The target is the uncharacterized protein SYNPCC7002_A1590 from Picosynechococcus sp.

Target sequence: MAIRFQALEVVALSVPEAPRPIQEYLQDIDCLVGAIADPERTEKIAPDQYQLKMRPIGFLDLYKFQPIVTLKIWCDRHYQVHIKSLDYQLRGLEPFMKGFKLDVTGRLQPIADEQEQWLLEGEADLQVKLELPPPLWFTPKALVKKTGDRLLREILQRIKGQLLDQLVRDYQVWANGTRENSACGDRLETHP

Starting nanobody, numbered sequentially along the chain: DVQLVESGGGLVQAGGSLRLSCAASGFTLSKYDLYWGRQAPGKGREWVSGIDASGSAIAYASSVKGRFTISRDNAKNTLYLQMNNLKPEDTALYYCARLVETEDSLIFYWGQGTQVTVSS

A model of the two together, with the target as the first chain:
Amino acid sequence: MAIRFQALEVVALSVPEAPRPIQEYLQDIDCLVGAIADPERTEKIAPDQYQLKMRPIGFLDLYKFQPIVTLKIWCDRHYQVHIKSLDYQLRGLEPFMKGFKLDVTGRLQPIADEQEQWLLEGEADLQVKLELPPPLWFTPKALVKKTGDRLLREILQRIKGQLLDQLVRDYQVWANGTRENSACGDRLETHP
Amino acid sequence: DVQLVESGGGLVQAGGSLRLSCAASGFTLSKYDLYWGRQAPGKGREWVSGIDASGSAIAYASSVKGRFTISRDNAKNTLYLQMNNLKPEDTALYYCARLVETEDSLIFYWGQGTQVTVSS
Repeated sequence: MAIRFQALEVVALSVPEAPRPIQEYLQDIDCLVGAIADPERTEKIAPDQYQLKMRPIGFLDLYKFQPIVTLKIWCDRHYQVHIKSLDYQLRGLEPFMKGFKLDVTGRLQPIADEQEQWLLEGEADLQVKLELPPPLWFTPKALVKKTGDRLLREILQRIKGQLLDQLVRDYQVWANGTRENSACGDRLETHP
Repeated sequence: DVQLVESGGGLVQAGGSLRLSCAASGFTLSKYDLYWGRQAPGKGREWVSGIDASGSAIAYASSVKGRFTISRDNAKNTLYLQMNNLKPEDTALYYCARLVETEDSLIFYWGQGTQVTVSS
């Protein structure tokens, strides 16, 4: 029996004044990823691709697994940052990967408000499809879906919290440094 | 006061049988889907069997199917697991559980467990 979970999260944050514009920061995707992702769990594997090893997830005290997601992240010509999942695996749940699908899409863009101050607006959409494990075969589908949607929402809210706490501070450091002295691009491990 | 108390564990030789009981107090068993799980030393907890509230839908893990039988006695407010042809691999702490809906969450309410040890 297949079921689909989904969550959507939106964020807006004020961009403080700085010597370099936010649009220039957004073009440096390595800096952006280094600001909002855990560098110990994130690896750059291609020019616009990043592998994220999430913390292990426990479910019903019966299942424990580690999601590993490959994301394509790029900035377009209009300074909108895009995120799209390319690949995924669930370490510890390999037998259940048949019928499992994960889709992530996201965007982050600079917008000027009415006072000509800059905001960053973003959204992320996380969708998961899977076959129900045996402990849930008797459970009403609506209740399972509600619980799964909540789990996905909590994941997105944690990422939103990291973005709100870390991105603005990293931007200010980047904007006040020289280009030669910027260290944000050096935070991520590269994979040949 | 909601409680699930397992009993009937013990030491048994391979090929032997045991019957586990799970006594419920503080709630009416007949309203809930019920489950057995087990945890072997050094391993995570594993689902073993489930039975729905009506008793008409029953499922087993492939490792125990044909050897274990789940049943419920609603008049006694008790869940059972009959375990036949026991193997050393069945050695574990056995838990009964009910699936509980809280406000917006699904959780298992697990008992304290009863130890089953199967000697070769």

All structures and outcomes here are computed predictions, with no binding measured.

Round 1 makes four substitutions in the binder: Asp52 to Ser, Ile58 to Thr, Leu99 to Phe and Ser105 to Asp. The predicted effect is neutral. Ser52 still rests on target Phe138, while Phe99 trades target Thr139 for Leu60, Pro135 and Leu136. Asp105 turns a hydrogen bond with target Arg150 into a salt bridge, but binder Asp104 loses its backbone hydrogen bond to that arginine. Gains and losses may cancel.

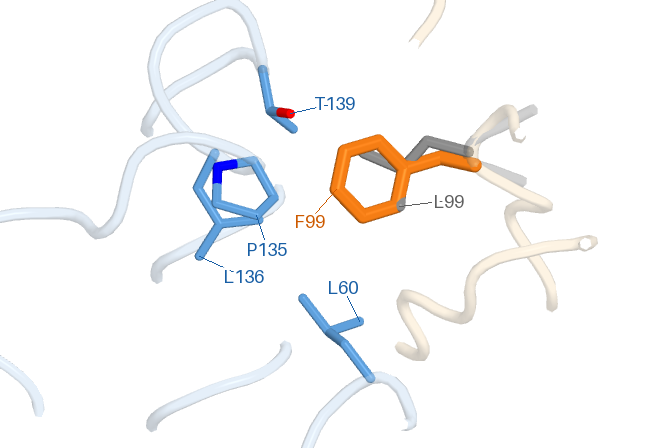
Leu99 to Phe beside target Leu60, Pro135, Leu136 and Thr139, with the old side chain gray, the new one orange and target residues blue. These views use one predicted model apiece and draw its polar contacts as dashes; a bond that most other predictions lack is treated as absent in the text.

Round 2 tries Asp52 to Asn and Ala57 to Gly, and the modelled interface holds level. Asparagine meets target Phe138 as aspartate does, whereas glycine, lacking the methyl group, only grazes it. Elsewhere, binder Arg45 gains a salt bridge to target Asp61 and binder Asp104 loses one to target Lys146. The starting design remains the current lead.

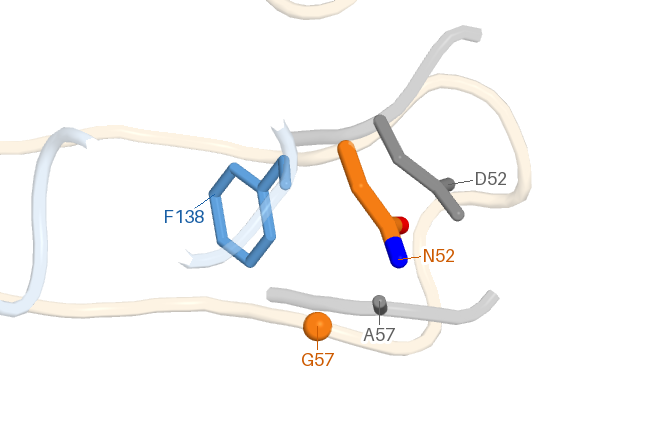
Asp52 to Asn and Ala57 to Gly around target Phe138.

Round 3 combines Asp33 to Leu, Ala59 to Tyr, Leu99 to Val and Glu101 to Leu. The modelled interface deteriorates. In the current lead, Ala59, Leu99 and Glu101 lie against target Trp137, Thr139 and Leu143, respectively. Tyrosine may be too large for the alanine's place, but the variant cannot be positioned reliably, so its contacts offer no explanation.

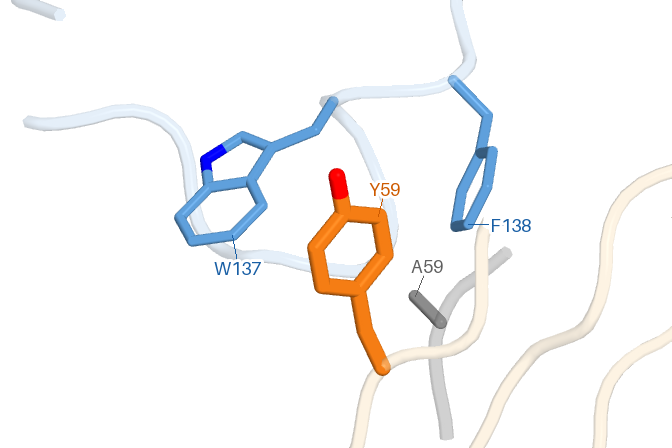
Ala59 to Tyr beside target Trp137 and Phe138.

In round 4, Tyr35 to Ile and Asp52 to Trp have a negative predicted effect. Binder Tyr35 contacts target Pro135 and Phe138 and hydrogen bonds to the proline's backbone, a bond that an isoleucine side chain cannot make. Tryptophan also adds considerable bulk beside target Phe138. Either could matter, though the new binding geometry is too uncertain to tell.

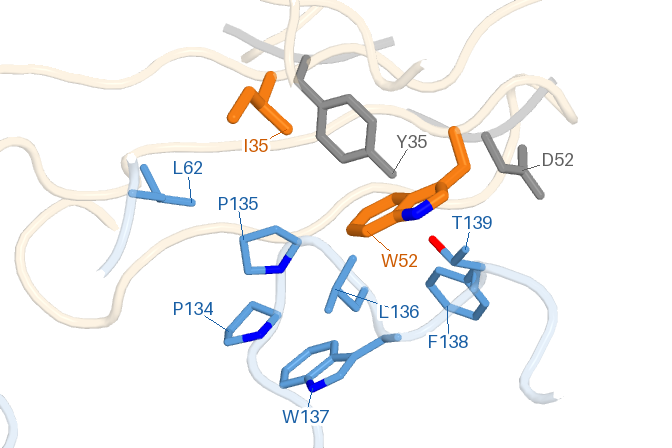
Tyr35 to Ile and Asp52 to Trp near target Leu62 and the stretch from Pro134 to Thr139.

Round 5 introduces Glu101 to Met and Glu103 to Pro in CDR3, and the modelled interface deteriorates. Beforehand, Glu101 leans on target Leu143 and Glu103 just reaches target Lys146; afterward, no dependable arrangement emerges. Proline restricts the backbone and might distort the loop, but its effect cannot be separated from the methionine's.

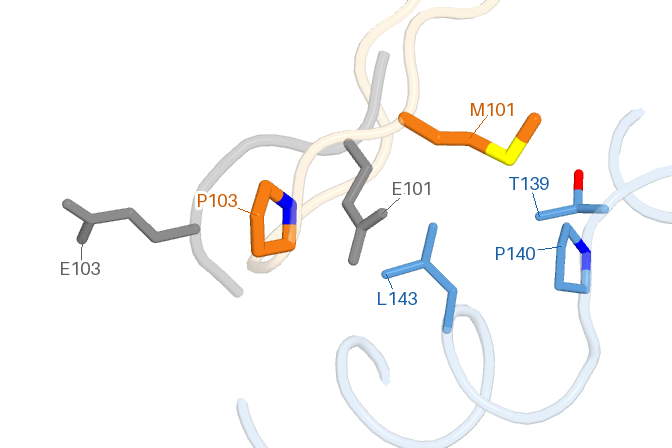
Glu101 to Met and Glu103 to Pro, with target Thr139, Pro140 and Leu143.

Round 6 brings Gly50 to Phe, Asp104 to Tyr, Leu106 to Phe and Phe108 to Trp. The predicted effect is negative. Replacing Asp104 removes the charge that pairs with target Lys146 and Arg150. Binder Leu106 already fits against target Thr139, Leu143, Val144 and Thr147, and binder Phe108 against target Leu60, Leu62 and Pro135. Larger rings may crowd these sites, although the variant's placement is unreliable.

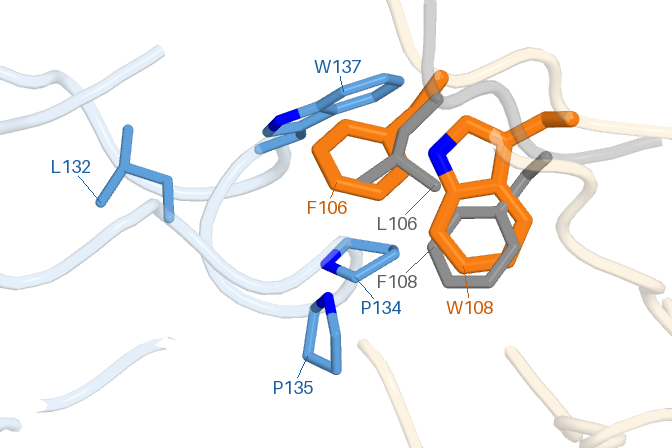
Leu106 to Phe and Phe108 to Trp near target Leu132, Pro134, Pro135 and Trp137, with the old binder laid onto the new pose.

With Asp33 to Pro and Glu101 to Phe in round 7, the modelled interface improves. Pro33 in CDR1 settles against target Phe138, which the aspartate only brushes, and Phe101 covers target Thr139 as well as Leu143. Both replace a carboxylate with a nonpolar ring, which plausibly suits this largely hydrophobic surface, though their shares are unknown. The variant becomes the current lead, despite losing the salt bridge from binder Asp104 to target Lys146.

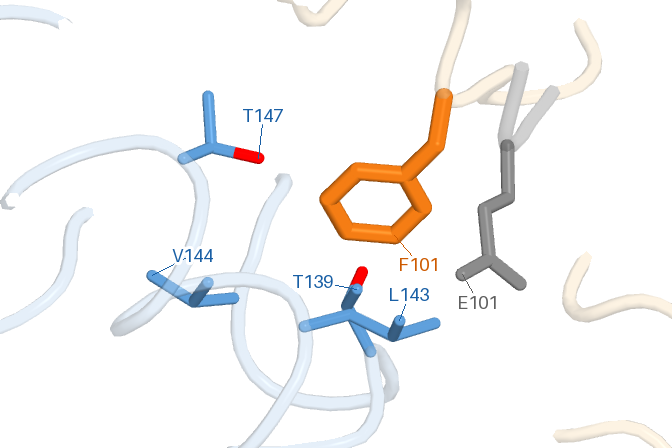
Glu101 to Phe beside target Thr139, Leu143, Val144 and Thr147.

Round 8 tests Asp52 to Met and Leu99 to Thr, with a negative predicted effect. Methionine keeps the contact with target Phe138, but the shorter, more polar Thr99 scarcely reaches target Thr139. Binder Tyr35 gains a hydrogen bond to that target threonine while losing its contact with target Phe138. Looser packing along this target loop may be the cost.

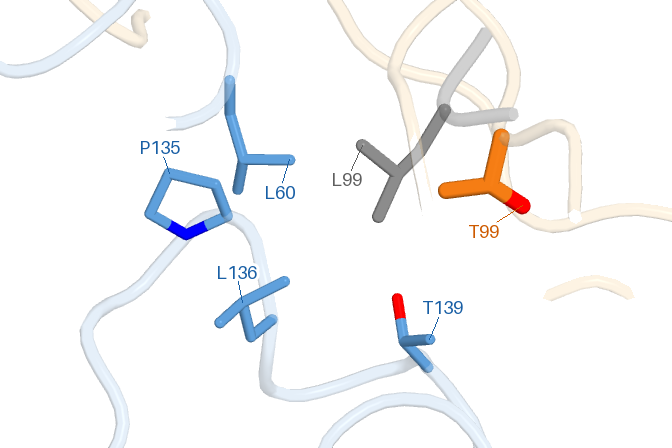
Leu99 to Thr among target Leu60, Pro135, Leu136 and Thr139.

Round 9 makes Pro33 to Phe, Ala59 to Thr, Leu99 to Gln and Phe101 to Ile. The modelled interface deteriorates sharply. The outgoing residues contact target Trp137, Phe138, Thr139 and Leu143, so a continuous strip of packing is altered at once. No trustworthy complex results, and the loss cannot be traced to any one substitution.

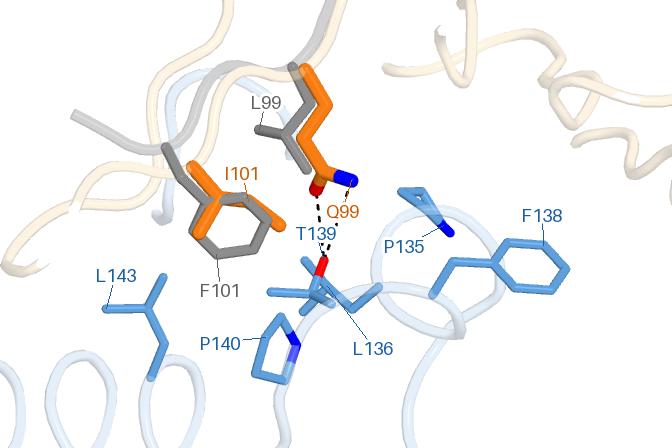
Phe101 to Ile and Leu99 to Gln near target Pro135, Phe138, Thr139 and Leu143, with the old binder laid onto the new pose.

Round 10 pairs Ala57 to Gly with Ser105 to Met. The predicted effect is positive. Where Ser105 makes only glancing contact with target Thr147, methionine extends across Thr147, Arg150 and Leu151 on the target helix. Gly57 largely withdraws from target Phe138, as in round 2. The long, flexible nonpolar chain offers a plausible explanation, although it is not tested alone. Both substitutions pass into the current lead.

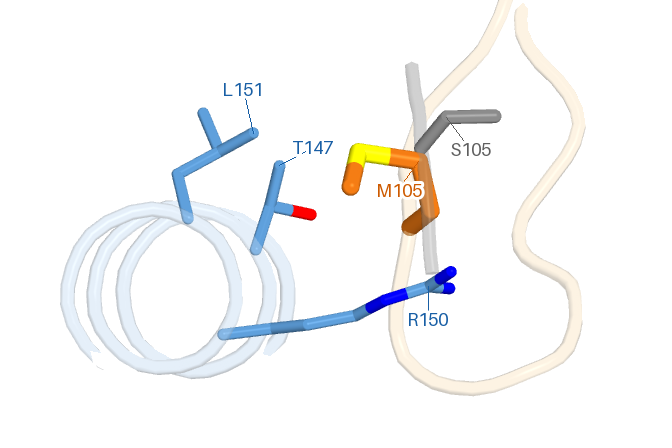
Ser105 to Met beside target Thr147, Arg150 and Leu151.

In round 11, Asp52 to Asn, Ile58 to Thr, Thr102 to Gln and Glu103 to Asp leave the modelled interface about as good as before. Positions 58 and 102 stay peripheral, and Asn52 keeps target Phe138 as its partner. Position 103 retains a backbone hydrogen bond with target Arg150, which may explain why a shorter side chain is tolerated. The variant is not kept.

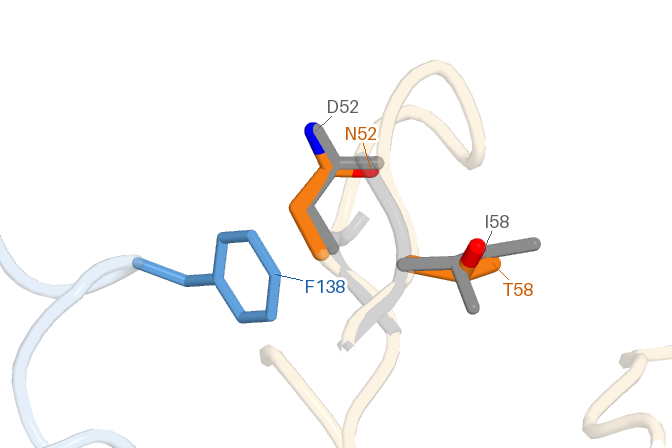
Asp52 to Asn and Ile58 to Thr near target Phe138.

Round 12 applies Ile51 to Tyr, Gly57 to Tyr, Leu99 to Ile and Asp104 to Gln, and the predicted effect is strongly negative. The contacts do not account for this: Tyr57 adds packing against target Phe138, Gln104 still meets target Arg150, and the other two remain marginal. Extra bulk in CDR2 or loss of negative charge near the arginine could contribute.

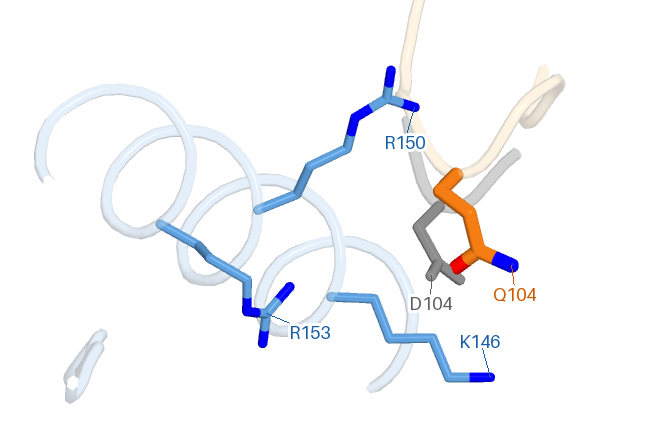
Asp104 to Gln near target Lys146, Arg150 and Arg153.

Round 13 combines Leu29 to Phe, Asp52 to Asn, Glu103 to Asp and Ile107 to Ser. The modelled interface improves slightly. Position 29 has no lasting target contact, 107 still skims target Leu60, and 52 and 103 keep their partners, target Phe138 and Arg150. Binder Leu99 now lies against target Thr139, but that also happens in the neutral round 11, so the cause is unclear. All four substitutions join the current lead.

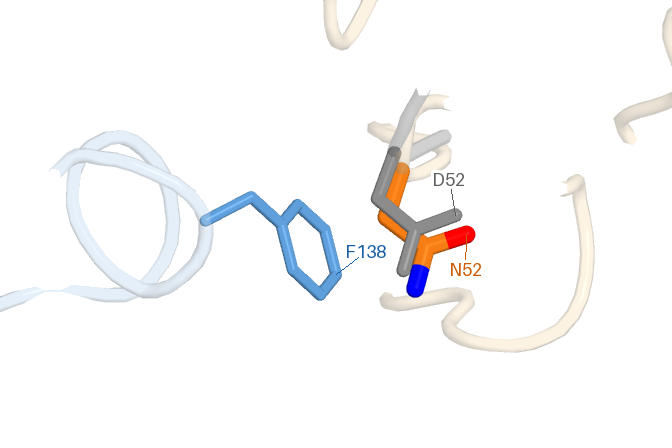
Asp52 to Asn beside target Phe138.

For Phe101 to Trp and Met105 to Gln, in round 14, the predicted effect is large and negative. Tryptophan retains target Leu143 and Lys146, but glutamine loses target Leu151 and hardly reaches Thr147 and Arg150. Binder Leu106 also gives up target Thr139 and Val144 while gaining Leu60, and binder Asp103 loses its hydrogen bond to target Arg150. A polar amide probably suits the methionine's patch poorly, though the larger ring may also displace the loop.

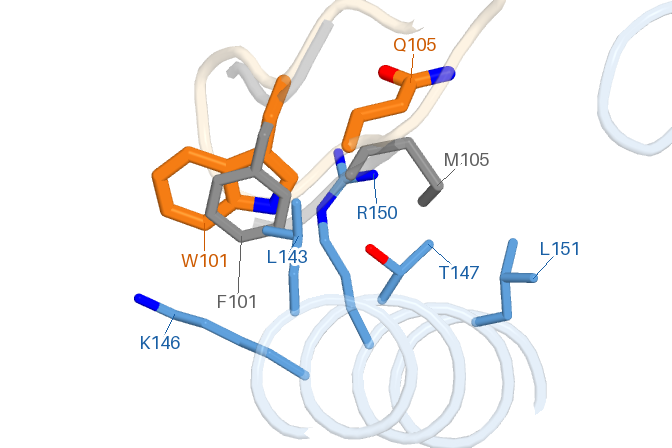
Phe101 to Trp and Met105 to Gln along target Leu143, Lys146, Thr147, Arg150 and Leu151.

Round 15 tries Asp104 to Leu and Ser107 to Tyr, and the modelled interface deteriorates. Leucine still contacts target Arg150, and tyrosine gains no real hold on target Leu60. Nearby packing shifts, with binder Met105 leaving target Thr147. As in round 12, an acid disappears beside a positively charged part of the helix, suggesting that charge matters here, though neither round isolates it.

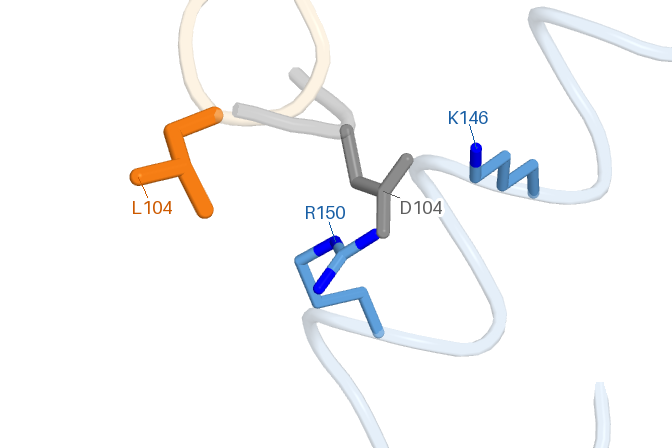
Asp104 to Leu beside target Lys146 and Arg150.

Round 16, with Leu99 to Phe and Ser107 to Val, has essentially no predicted effect. The ring keeps target Thr139 and adds Pro140 and Leu143, while Val107 stays at the margin. However, binder Tyr35 surrenders its packing and hydrogen bond with target Pro135, bonding to target Thr139 instead. This looks like an even exchange, and the current lead stands.

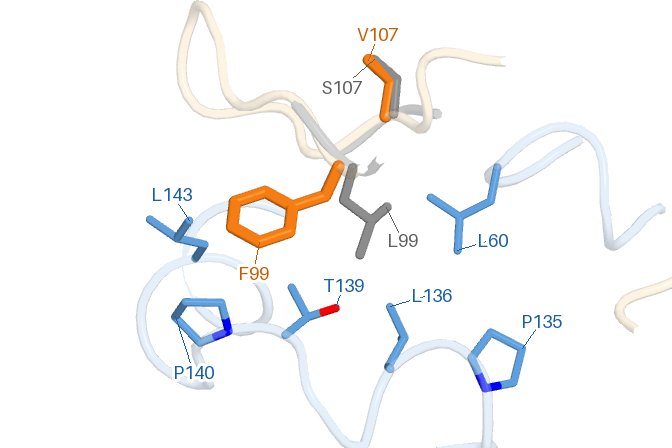
Leu99 to Phe and Ser107 to Val near target Leu60, Pro135, Thr139, Pro140 and Leu143.

Round 17 makes Pro33 to Asp and Leu106 to Ile. The predicted effect is negative. Restoring aspartate loosens the contact with target Phe138. Isoleucine keeps target Thr147 and picks up Leu136, but loses Thr139, Leu143, Val144 and the backbone hydrogen bond with Thr147. Branching closer to the backbone may fit this site less well, although position 33 could share the responsibility.

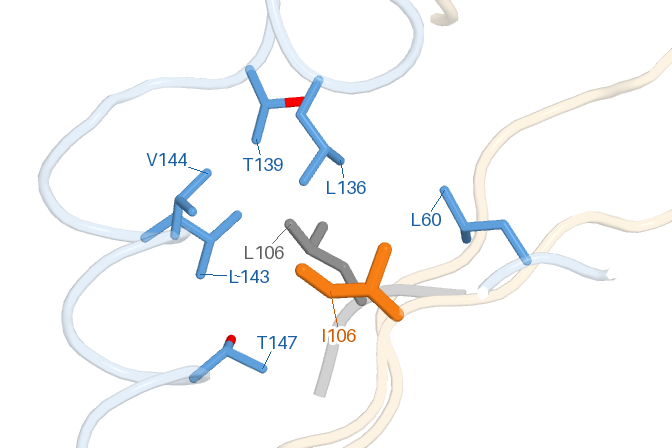
Leu106 to Ile among target Leu60, Leu136, Thr139, Leu143, Val144 and Thr147.

After Asp104 to Glu and Phe108 to Met in round 18, the modelled interface is about level with the current lead, which is retained. Glutamate preserves the charge and exchanges packing with target Arg150 for a salt bridge to target Arg153. Methionine holds target Leu60 but releases Leu62 and Pro135, while binder Trp110 gains a hydrogen bond to the backbone of target Leu60. The polar gains may offset the lost packing.

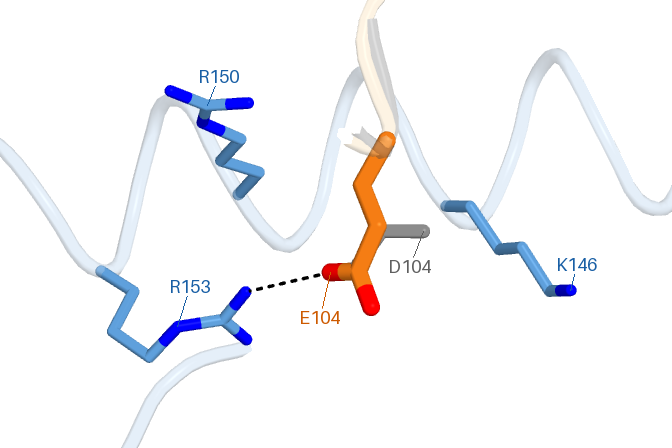
Asp104 to Glu near target Lys146, Arg150 and Arg153.

Round 19 introduces Lys31 to Asn, Ala53 to Ser, Leu99 to Ile and Met105 to Ile. The modelled interface deteriorates slightly. Positions 31 and 53 make no consistent target contact before or after. Ile99 only brushes target Thr139, and Ile105 keeps target Arg150 and Leu151 but lets go of Thr147. Both replacements are hydrophobic, so the small loss may reflect shape and reach.

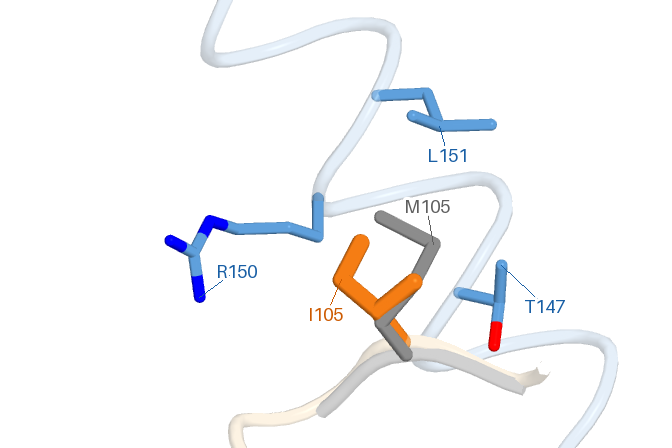
Met105 to Ile beside target Thr147, Arg150 and Leu151.

The best design overall is the one from round 13, carrying Leu29 to Phe, Asp33 to Pro, Asp52 to Asn, Ala57 to Gly, Glu101 to Phe, Glu103 to Asp, Ser105 to Met and Ile107 to Ser. Its modelled interface is far better than the starting one and is predicted with moderate confidence.

Final sequence: DVQLVESGGGLVQAGGSLRLSCAASGFTFSKYPLYWGRQAPGKGREWVSGINASGSGIAYASSVKGRFTISRDNAKNTLYLQMNNLKPEDTALYYCARLVFTDDMLSFYWGQGTQVTVSS

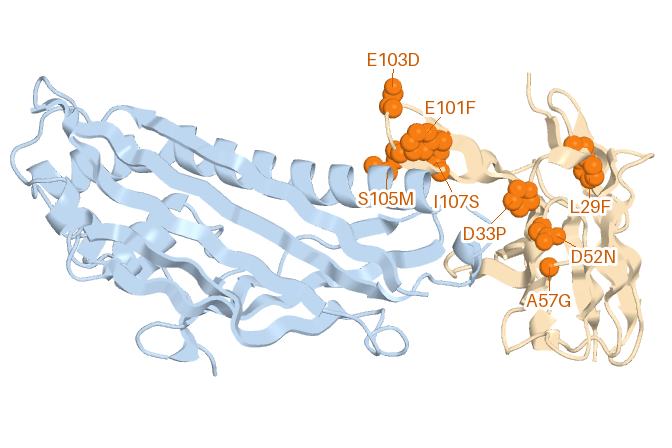
The whole final complex, with the target pale blue, the binder pale orange and side chains that differ from the start as orange spheres.

The predictions favor a binder that lays well-fitted nonpolar side chains along the target helix from Leu143 to Leu151. CDR3 supplies them: phenylalanine at 101 against target Leu143 and Lys146, methionine at 105 across target Thr147, Arg150 and Leu151, and leucine at 106 against target Thr139, Leu143, Val144 and Thr147. Binder position 104 appears to prefer an acid, either Asp or Glu, near the target's basic residues.

Around target Pro135, Trp137 and Phe138, the favored binder keeps Tyr35 with its hydrogen bond and uses compact residues: Pro33, Ala59 and a small polar side chain at 52. Binder position 99 accepts Leu or Phe. Binder Phe108 and the framework residues Trp47 and Trp110 cover target Leu62, while binder Arg45 pairs with target Asp61.

The predictions disfavor variants that put acids at both 33 and 101, remove the charge at 104, replace Met105 with Gln, reshape Leu106, or add several bulky rings at once. Because every round changes more than one residue, these preferences are inferences from combinations.